# Single and paired swaps in a minibinder against a Nicotiana attenuata cystatin domain-containing protein

The target is a cystatin domain-containing protein from Nicotiana attenuata.

Target sequence: MRIARSGTSITGSGMRARLGFDISVHPGASFMASIAQLRSYLKNPKEKQIYTELCNLVIGIFNSQNPKEYEFVEIVKVNASFAAGTWFYFTFQARDTDDAVKIFQALVWDGINGTRKVEFCRLKKFIK

Starting minibinder: DIDFSGIDIEGMSVDQLKAILLAMLKQFQKKNGVTNKDLDVDVDDLEKVDLDKETLKTAINFMRYVLAAPASYKKSPTRKVSRLLHYLAD

Structure prediction before any mutation:
Amino acid sequence: MRIARSGTSITGSGMRARLGFDISVHPGASFMASIAQLRSYLKNPKEKQIYTELCNLVIGIFNSQNPKEYEFVEIVKVNASFAAGTWFYFTFQARDTDDAVKIFQALVWDGINGTRKVEFCRLKKFIK
Amino acid sequence: DIDFSGIDIEGMSVDQLKAILLAMLKQFQKKNGVTNKDLDVDVDDLEKVDLDKETLKTAINFMRYVLAAPASYKKSPTRKVSRLLHYLAD
């Protein structure tokens, strides 16, 4: 699979993708009304295992396209939007070969028809 | 079995939308042999949840896709319905 070049390849959905990961920043906005954090996923082992498997798939793809390798650590949060499937907005931790932990964001489609698509995976910038 | 695919929900009240969603969930359970235990939610508890129209319309549209899914799909939609229900109950 080929991820398009740079973050500029996030066509037409850049603002929604950004806000879908950080919905607390814009509470009450109508375009955010259908996106919510899934808070109980840790209480259901089957759901947690599925989300962990998806994040491992995502980081594996990311590693295949980058010189530095990362290993999944833990899910920070999951936001979701429901349509003919589910858009998952994963925020998760992964550790590089230097033992540094980084935050990743990934947008993943899980269709009711069984299709799955990784739209992107990116390192979250740490800007203070 | 009720055909929900053609129902116009745009002008419906919250009470009407909630009734449709509950009927869709009950039909899903009957058609697929899915219990409340399988969903890890009592479906009737949705009557107690305060939901706005946009959330109810989203849930109804999601359930339309679930009910329309052909038997040839290899993955059971039960976990996807359970996920929706936990989202609505949060």

All structures and binding effects described here are inferred by computation, not observed in experiments.

## 1. p.Asp40Glu and p.Tyr87His

In the starting design, which is the first reference, binder loop residue Asp40 grazes target Asn44, and binder Tyr87 in helix 4 rests against target Ala36, Leu38 and Phe82. The likely effect of p.Asp40Glu with p.Tyr87His is that binding gets stronger, and this variant becomes the reference.

Glu40 hydrogen-bonds to target Asn44, plausibly because of its longer reach. The smaller His87 retains target Ala36 and Phe82 but releases Leu38. Neither swap can be credited individually.

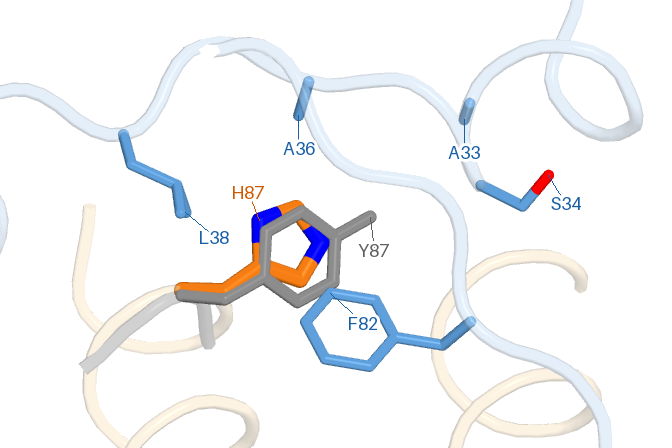
Swap p.Tyr87His near target Ala36, Leu38 and Phe82, with the old side chain gray, the new one orange and target residues blue. The close-ups each come from a single predicted structure, whose polar contacts are dashed; a bond that most other predictions lack is treated as absent in the text.

## 2. p.Asp90Glu

Asp90, the binder's last residue, lies in a loop and brushes target Arg39 and Ser40. In our computational screen, p.Asp90Glu is predicted to weaken binding, so it is dropped.

Glu90 hydrogen-bonds to target Ser40, including its backbone, so the contacts do not explain the loss. Ordering a longer side chain at a flexible chain end may cost more than the bonding returns.

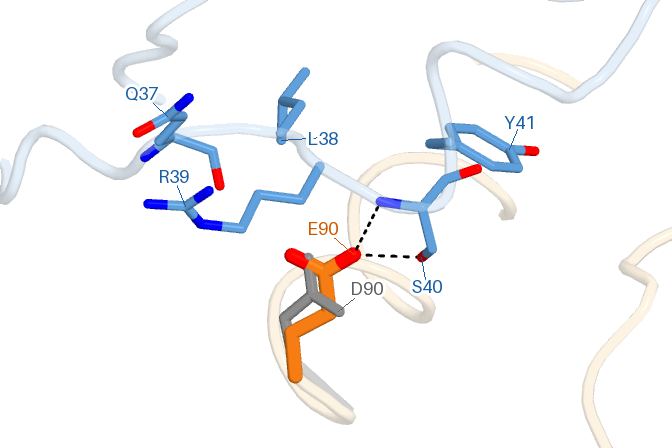
Swap p.Asp90Glu near target Leu38, Arg39 and Ser40.

## 3. p.Phe62Ile

Binder Phe62, in helix 3, sits against target Phe82 and Ile112. Variant p.Phe62Ile, scored against the target, shows a large loss in predicted affinity and is discarded.

The model cannot place this binder reliably. Isoleucine is hydrophobic, but it is shorter and branches near the backbone, so it probably cannot span these target residues as a flat ring does.

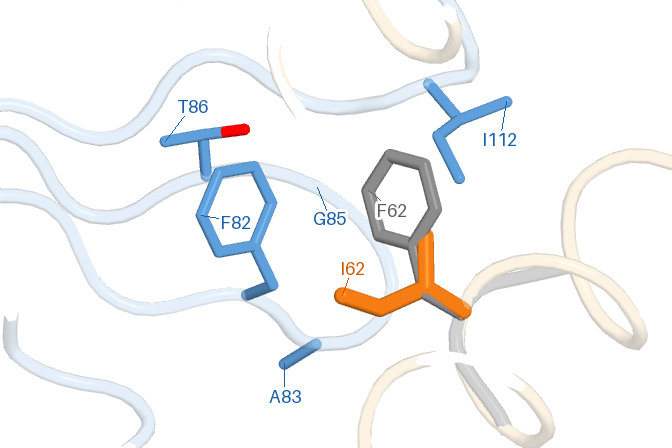
Swap p.Phe62Ile, overlaid on the reference pose, near target Phe82, Gly85 and Ile112.

## 4. p.Val66Leu

Binder Val66, one turn further along helix 3, contacts target Ile112. The likely effect of p.Val66Leu is that binding gets much weaker, and the reference stands.

No dependable binding mode emerges. Although the swap looks conservative, the longer leucine may crowd target Ile112 or disturb the binder's own packing.

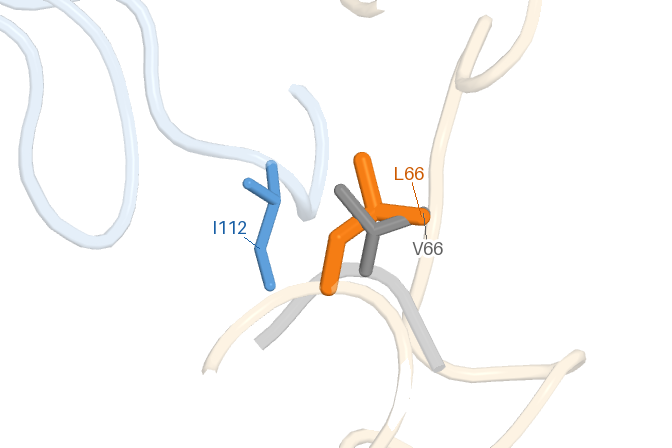
Swap p.Val66Leu beside target Ile112.

## 5. p.Phe62Tyr and p.Arg79Ala

Binder Phe62 touches target Phe82 and Ile112. Binder Arg79, in helix 4, forms a salt bridge with target Glu47, hydrogen-bonds to Tyr41 and lies against the like-charged Lys46. Together, p.Phe62Tyr and p.Arg79Ala are predicted to weaken binding, and neither is kept.

Tyr62 preserves the ring's contacts and adds target Gly85, while Ala79 only skims target Ile50. Binder Arg83 loses its salt bridge to target Glu47 and its contact with Leu38, and binder His87 leaves target Ala36. New hydrogen bonds link binder His86 to target Glu47 and binder Arg83 to target Thr86. Reduced charge pairing could explain the loss, but the effects of the two swaps are not separated.

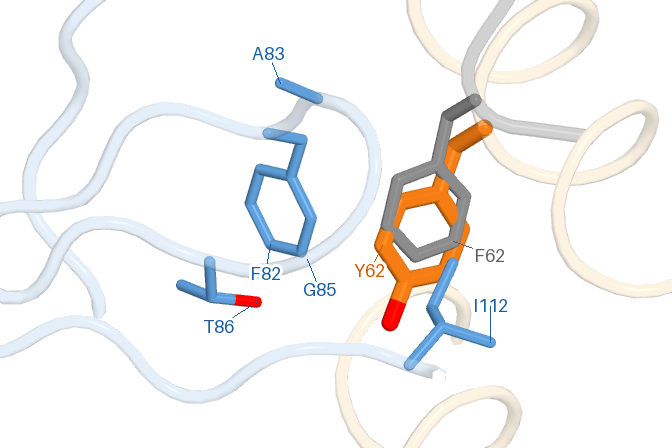
Swap p.Phe62Tyr near target Phe82, Gly85 and Ile112.

## 6. p.Arg79Leu

Binder Arg79, which engages target Tyr41, Lys46 and Glu47, now changes alone. Variant p.Arg79Leu gives a computed loss in affinity and is set aside.

Leu79 leans on target Lys46 and Ile50, and binder Arg83 gains a hydrogen bond to target Thr86. Hydrophobic contact and relief from charge repulsion apparently do not replace the arginine's bonds to target Tyr41 and Glu47.

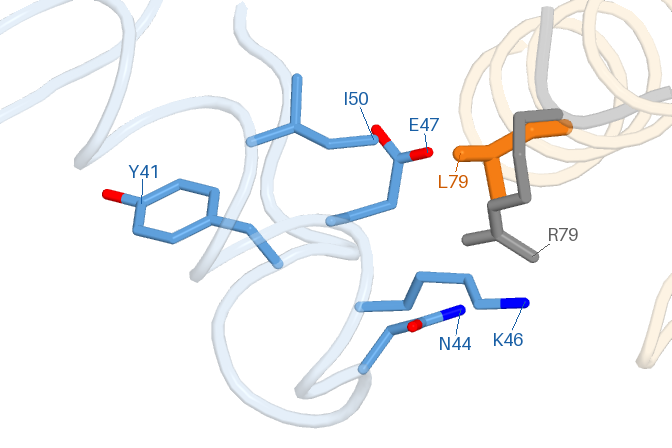
Swap p.Arg79Leu near target Tyr41, Lys46, Glu47 and Ile50.

## 7. p.Glu40Pro

Binder Glu40 hydrogen-bonds from its loop to target Asn44. The likely effect of p.Glu40Pro is that binding gets far weaker, so glutamate stays.

The complex cannot be modelled with confidence. Proline has no polar side chain to offer target Asn44, and its ring restricts the backbone, which may distort the loop.

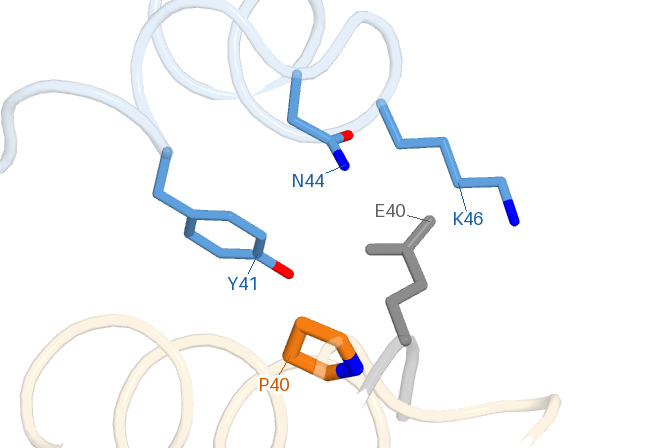
Swap p.Glu40Pro, overlaid on the reference pose, near target Tyr41, Asn44 and Lys46.

## 8. p.Lys80Arg

Binder Lys80, in helix 4, forms a salt bridge with target Asp110 and touches Ile112. Our screen predicts that p.Lys80Arg weakens binding, and the swap is not retained.

Arg80 keeps both interactions and adds hydrogen bonds to the backbone of target Asp110 and Gly111. These contacts do not account for the result, though the bulky charged group may be costly to accommodate here.

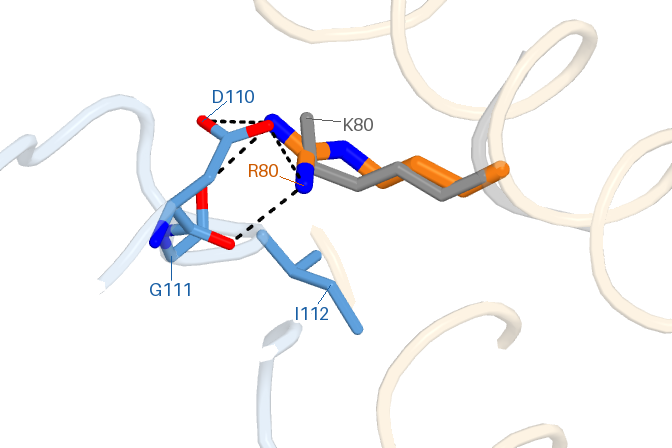
Swap p.Lys80Arg near target Asp110, Gly111 and Ile112.

## 9. p.Asp90Thr

The binder's terminal Asp90 makes only light contact with target Arg39 and Ser40. Scored against the target, variant p.Asp90Thr loses predicted affinity, leaving the reference unchanged.

Thr90 has no lasting contact with the target. Losing a negative charge near target Arg39 may contribute, but glutamate keeps that charge and also fares worse, so aspartate's short length may matter too.

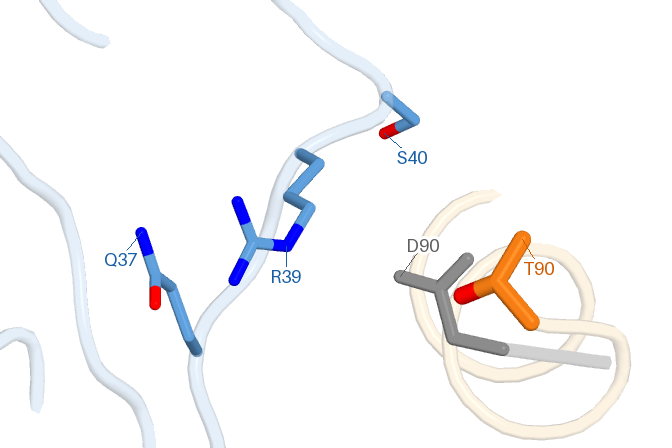
Swap p.Asp90Thr near target Gln37, Arg39 and Ser40.

## 10. p.Ser76Phe

Binder Ser76, in helix 4, makes no persistent contact with the target. The expected effect of p.Ser76Phe is weaker binding, and serine is kept.

Phe76 reaches target Asn113 and Gly114, while binder Arg83 loses contact with target Leu38. Asparagine and glycine offer a ring little hydrophobic surface, and the added bulk may shift the helix.

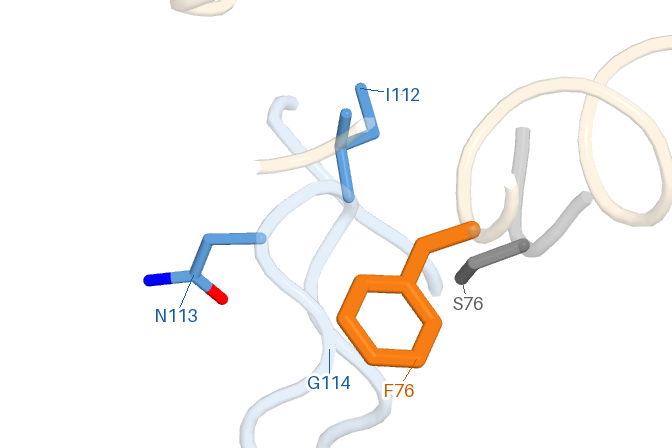
Swap p.Ser76Phe near target Ile112, Asn113 and Gly114.

## 11. p.Phe62Leu

The ring of binder Phe62 lies against target Phe82 and Ile112. In our screen, p.Phe62Leu is predicted to weaken binding sharply, and it is dropped.

The binder's placement becomes uncertain. Leucine lacks isoleucine's branch near the backbone yet fares similarly, whereas the tyrosine-containing variant keeps these contacts. The site therefore seems to need an aromatic ring's size and shape.

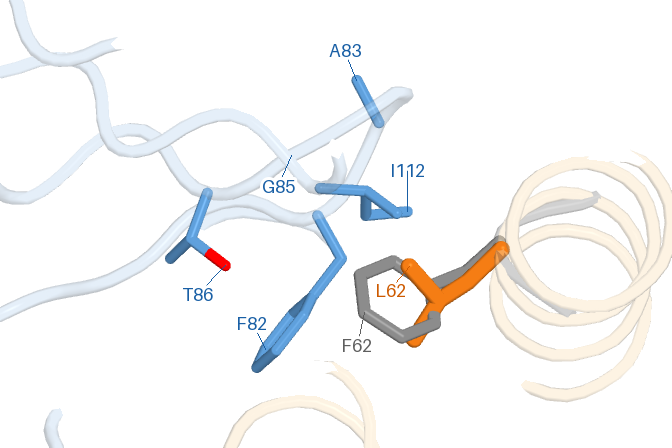
Swap p.Phe62Leu, overlaid on the reference pose, near target Phe82, Gly85 and Ile112.

## 12. p.Glu40Gly and p.His86Asn

Binder Glu40 hydrogen-bonds to target Asn44, and binder His86, in helix 4, rests on target Tyr41. The variant combining p.Glu40Gly and p.His86Asn shows a modelled loss in affinity and is not carried forward.

Gly40 makes no stable target contact, and Asn86 only grazes target Ser40. Binder Arg83 also loses target Leu38, and binder His87 loses target Ala36 and Phe82. The missing hydrogen bond or a looser loop could be responsible, but this variant alone cannot assign the loss.

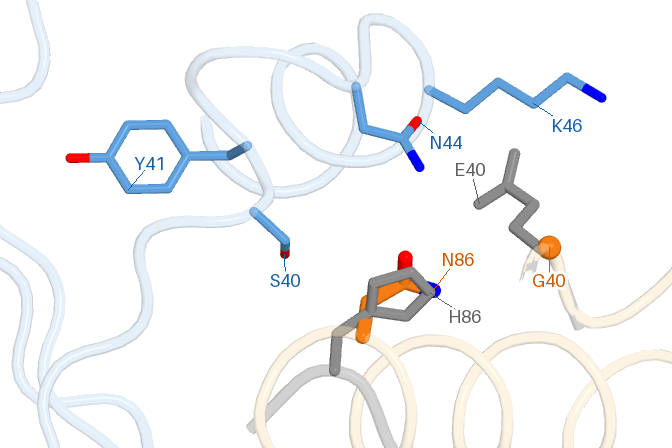
Swaps p.Glu40Gly and p.His86Asn near target Ser40, Tyr41 and Asn44.

## 13. p.Arg79Lys

Binder Arg79 bonds with target Tyr41 and Glu47 while lying close to Lys46. The likely effect of p.Arg79Lys is that binding gets much weaker, so arginine remains.

No trustworthy complex is obtained. Positive charge alone appears insufficient: lysine may still repel target Lys46 while lacking arginine's broad hydrogen-bonding head. That could explain why it fares worse than neutral leucine.

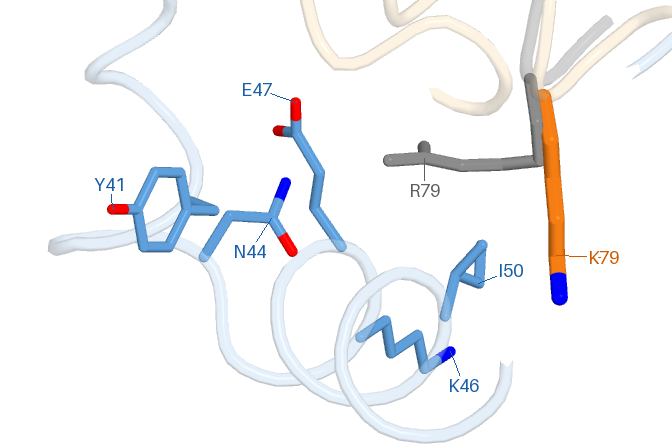
Swap p.Arg79Lys near target Tyr41, Lys46 and Glu47.

## 14. p.Arg83Trp

Binder Arg83, in helix 4, touches target Leu38, Tyr41, Phe82 and Phe88, forms a salt bridge with Glu47 and hydrogen-bonds to Tyr51. Our screen predicts that p.Arg83Trp greatly weakens binding, and the reference is retained.

The model finds no convincing arrangement. Despite the aromatic surroundings, rigid tryptophan probably cannot fit where the flexible arginine does, and it cannot pair a charge with target Glu47.

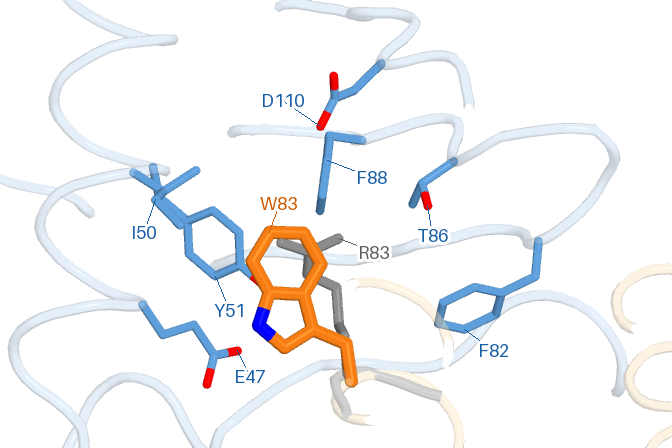
Swap p.Arg83Trp near target Glu47, Tyr51, Phe82 and Phe88.

## 15. p.His86Asn

Binder His86, which contacts target Tyr41, now changes with Glu40 left intact. Variant p.His86Asn gives a computed gain in affinity and becomes the reference.

Asn86 merely brushes target Ser40, so its contacts do not explain the gain; a smaller side chain may let the helix settle more easily. The result points to p.Glu40Gly as the likely source of the loss in variant 12.

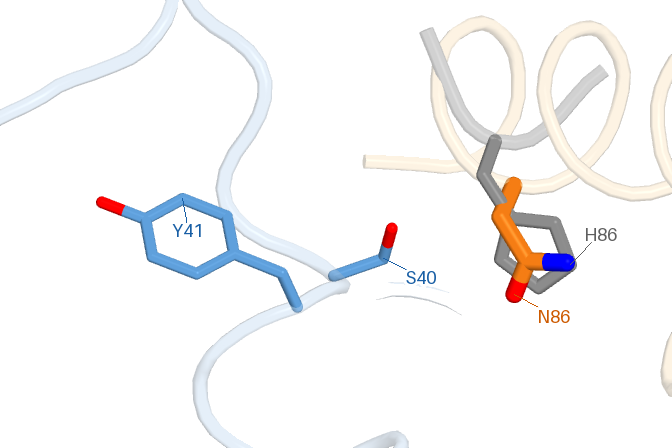
Swap p.His86Asn near target Ser40 and Tyr41.

## 16. p.Lys80Gln

Binder Lys80 pairs with target Asp110 through a salt bridge and contacts Ile112. The likely effect of p.Lys80Gln is that binding gets much stronger, and this variant becomes the reference.

Gln80 gives up the salt bridge but touches target Gly85 and Ile112, and hydrogen-bonds to the Thr86 side chain and the backbones of Thr86, Asp110 and Gly111. Binder Ser76 now bonds to the backbone of target Gly111 and Ile112, and binder Arg83 gains target Phe82. Binder Thr58, Phe62 and Arg83 lose target Phe82, Gly85 and Leu38, respectively. A compact, neutral amide that both donates and accepts hydrogen bonds probably suits this backbone-lined site better than lysine or arginine, which only donate.

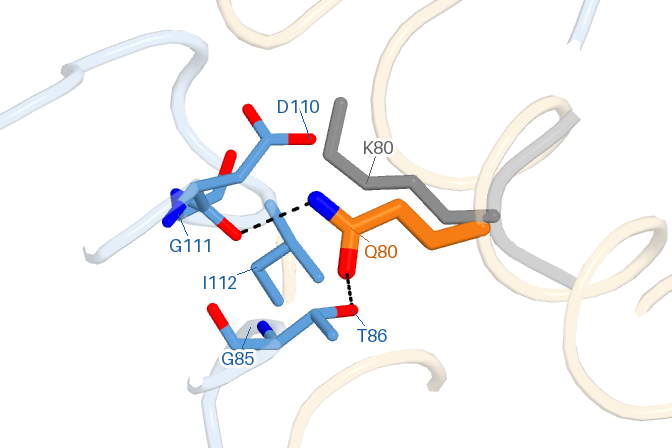
Swap p.Lys80Gln near target Gly85, Thr86, Asp110, Gly111 and Ile112.

## The best design and what the target favors

Variant 16 is the best design, carrying p.Asp40Glu, p.Lys80Gln, p.His86Asn and p.Tyr87His. It is predicted to bind far more strongly than the starting design, with a confidently modelled interface.

Final minibinder: DIDFSGIDIEGMSVDQLKAILLAMLKQFQKKNGVTNKDLEVDVDDLEKVDLDKETLKTAINFMRYVLAAPASYKKSPTRQVSRLLNHLAD

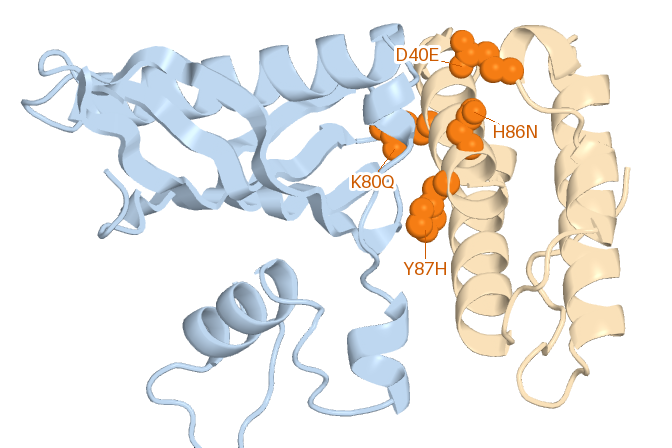
The final complex, with the target pale blue, the binder pale orange and side chains that differ from the start as orange spheres.

The predictions favor hydrophobic cover for target Phe82 and Ile112 from binder helix 3, with an aromatic ring at position 62 and compact valine at 66. Binder Tyr65, Tyr73 and Leu84 extend this cover but are not tested.

On binder helix 4, they favor arginines at 79 and 83 facing target Glu47, and glutamine at 80 to meet the backbone around target Thr86 and Gly111. Small polar residues suit binder positions 76 and 86. In the binder's loops, Glu40 toward target Asn44 and Asp90 toward target Ser40 are preferred, although the gain with Glu40 is inseparable from that with His87.

The predictions argue against aliphatic residues at binder position 62, extra bulk at 66, 76 or 83, proline or glycine at 40, and exchanging lysine and arginine on charge alone. Added contacts do not by themselves raise predicted affinity; the side chain's shape and bonding pattern appear to matter more.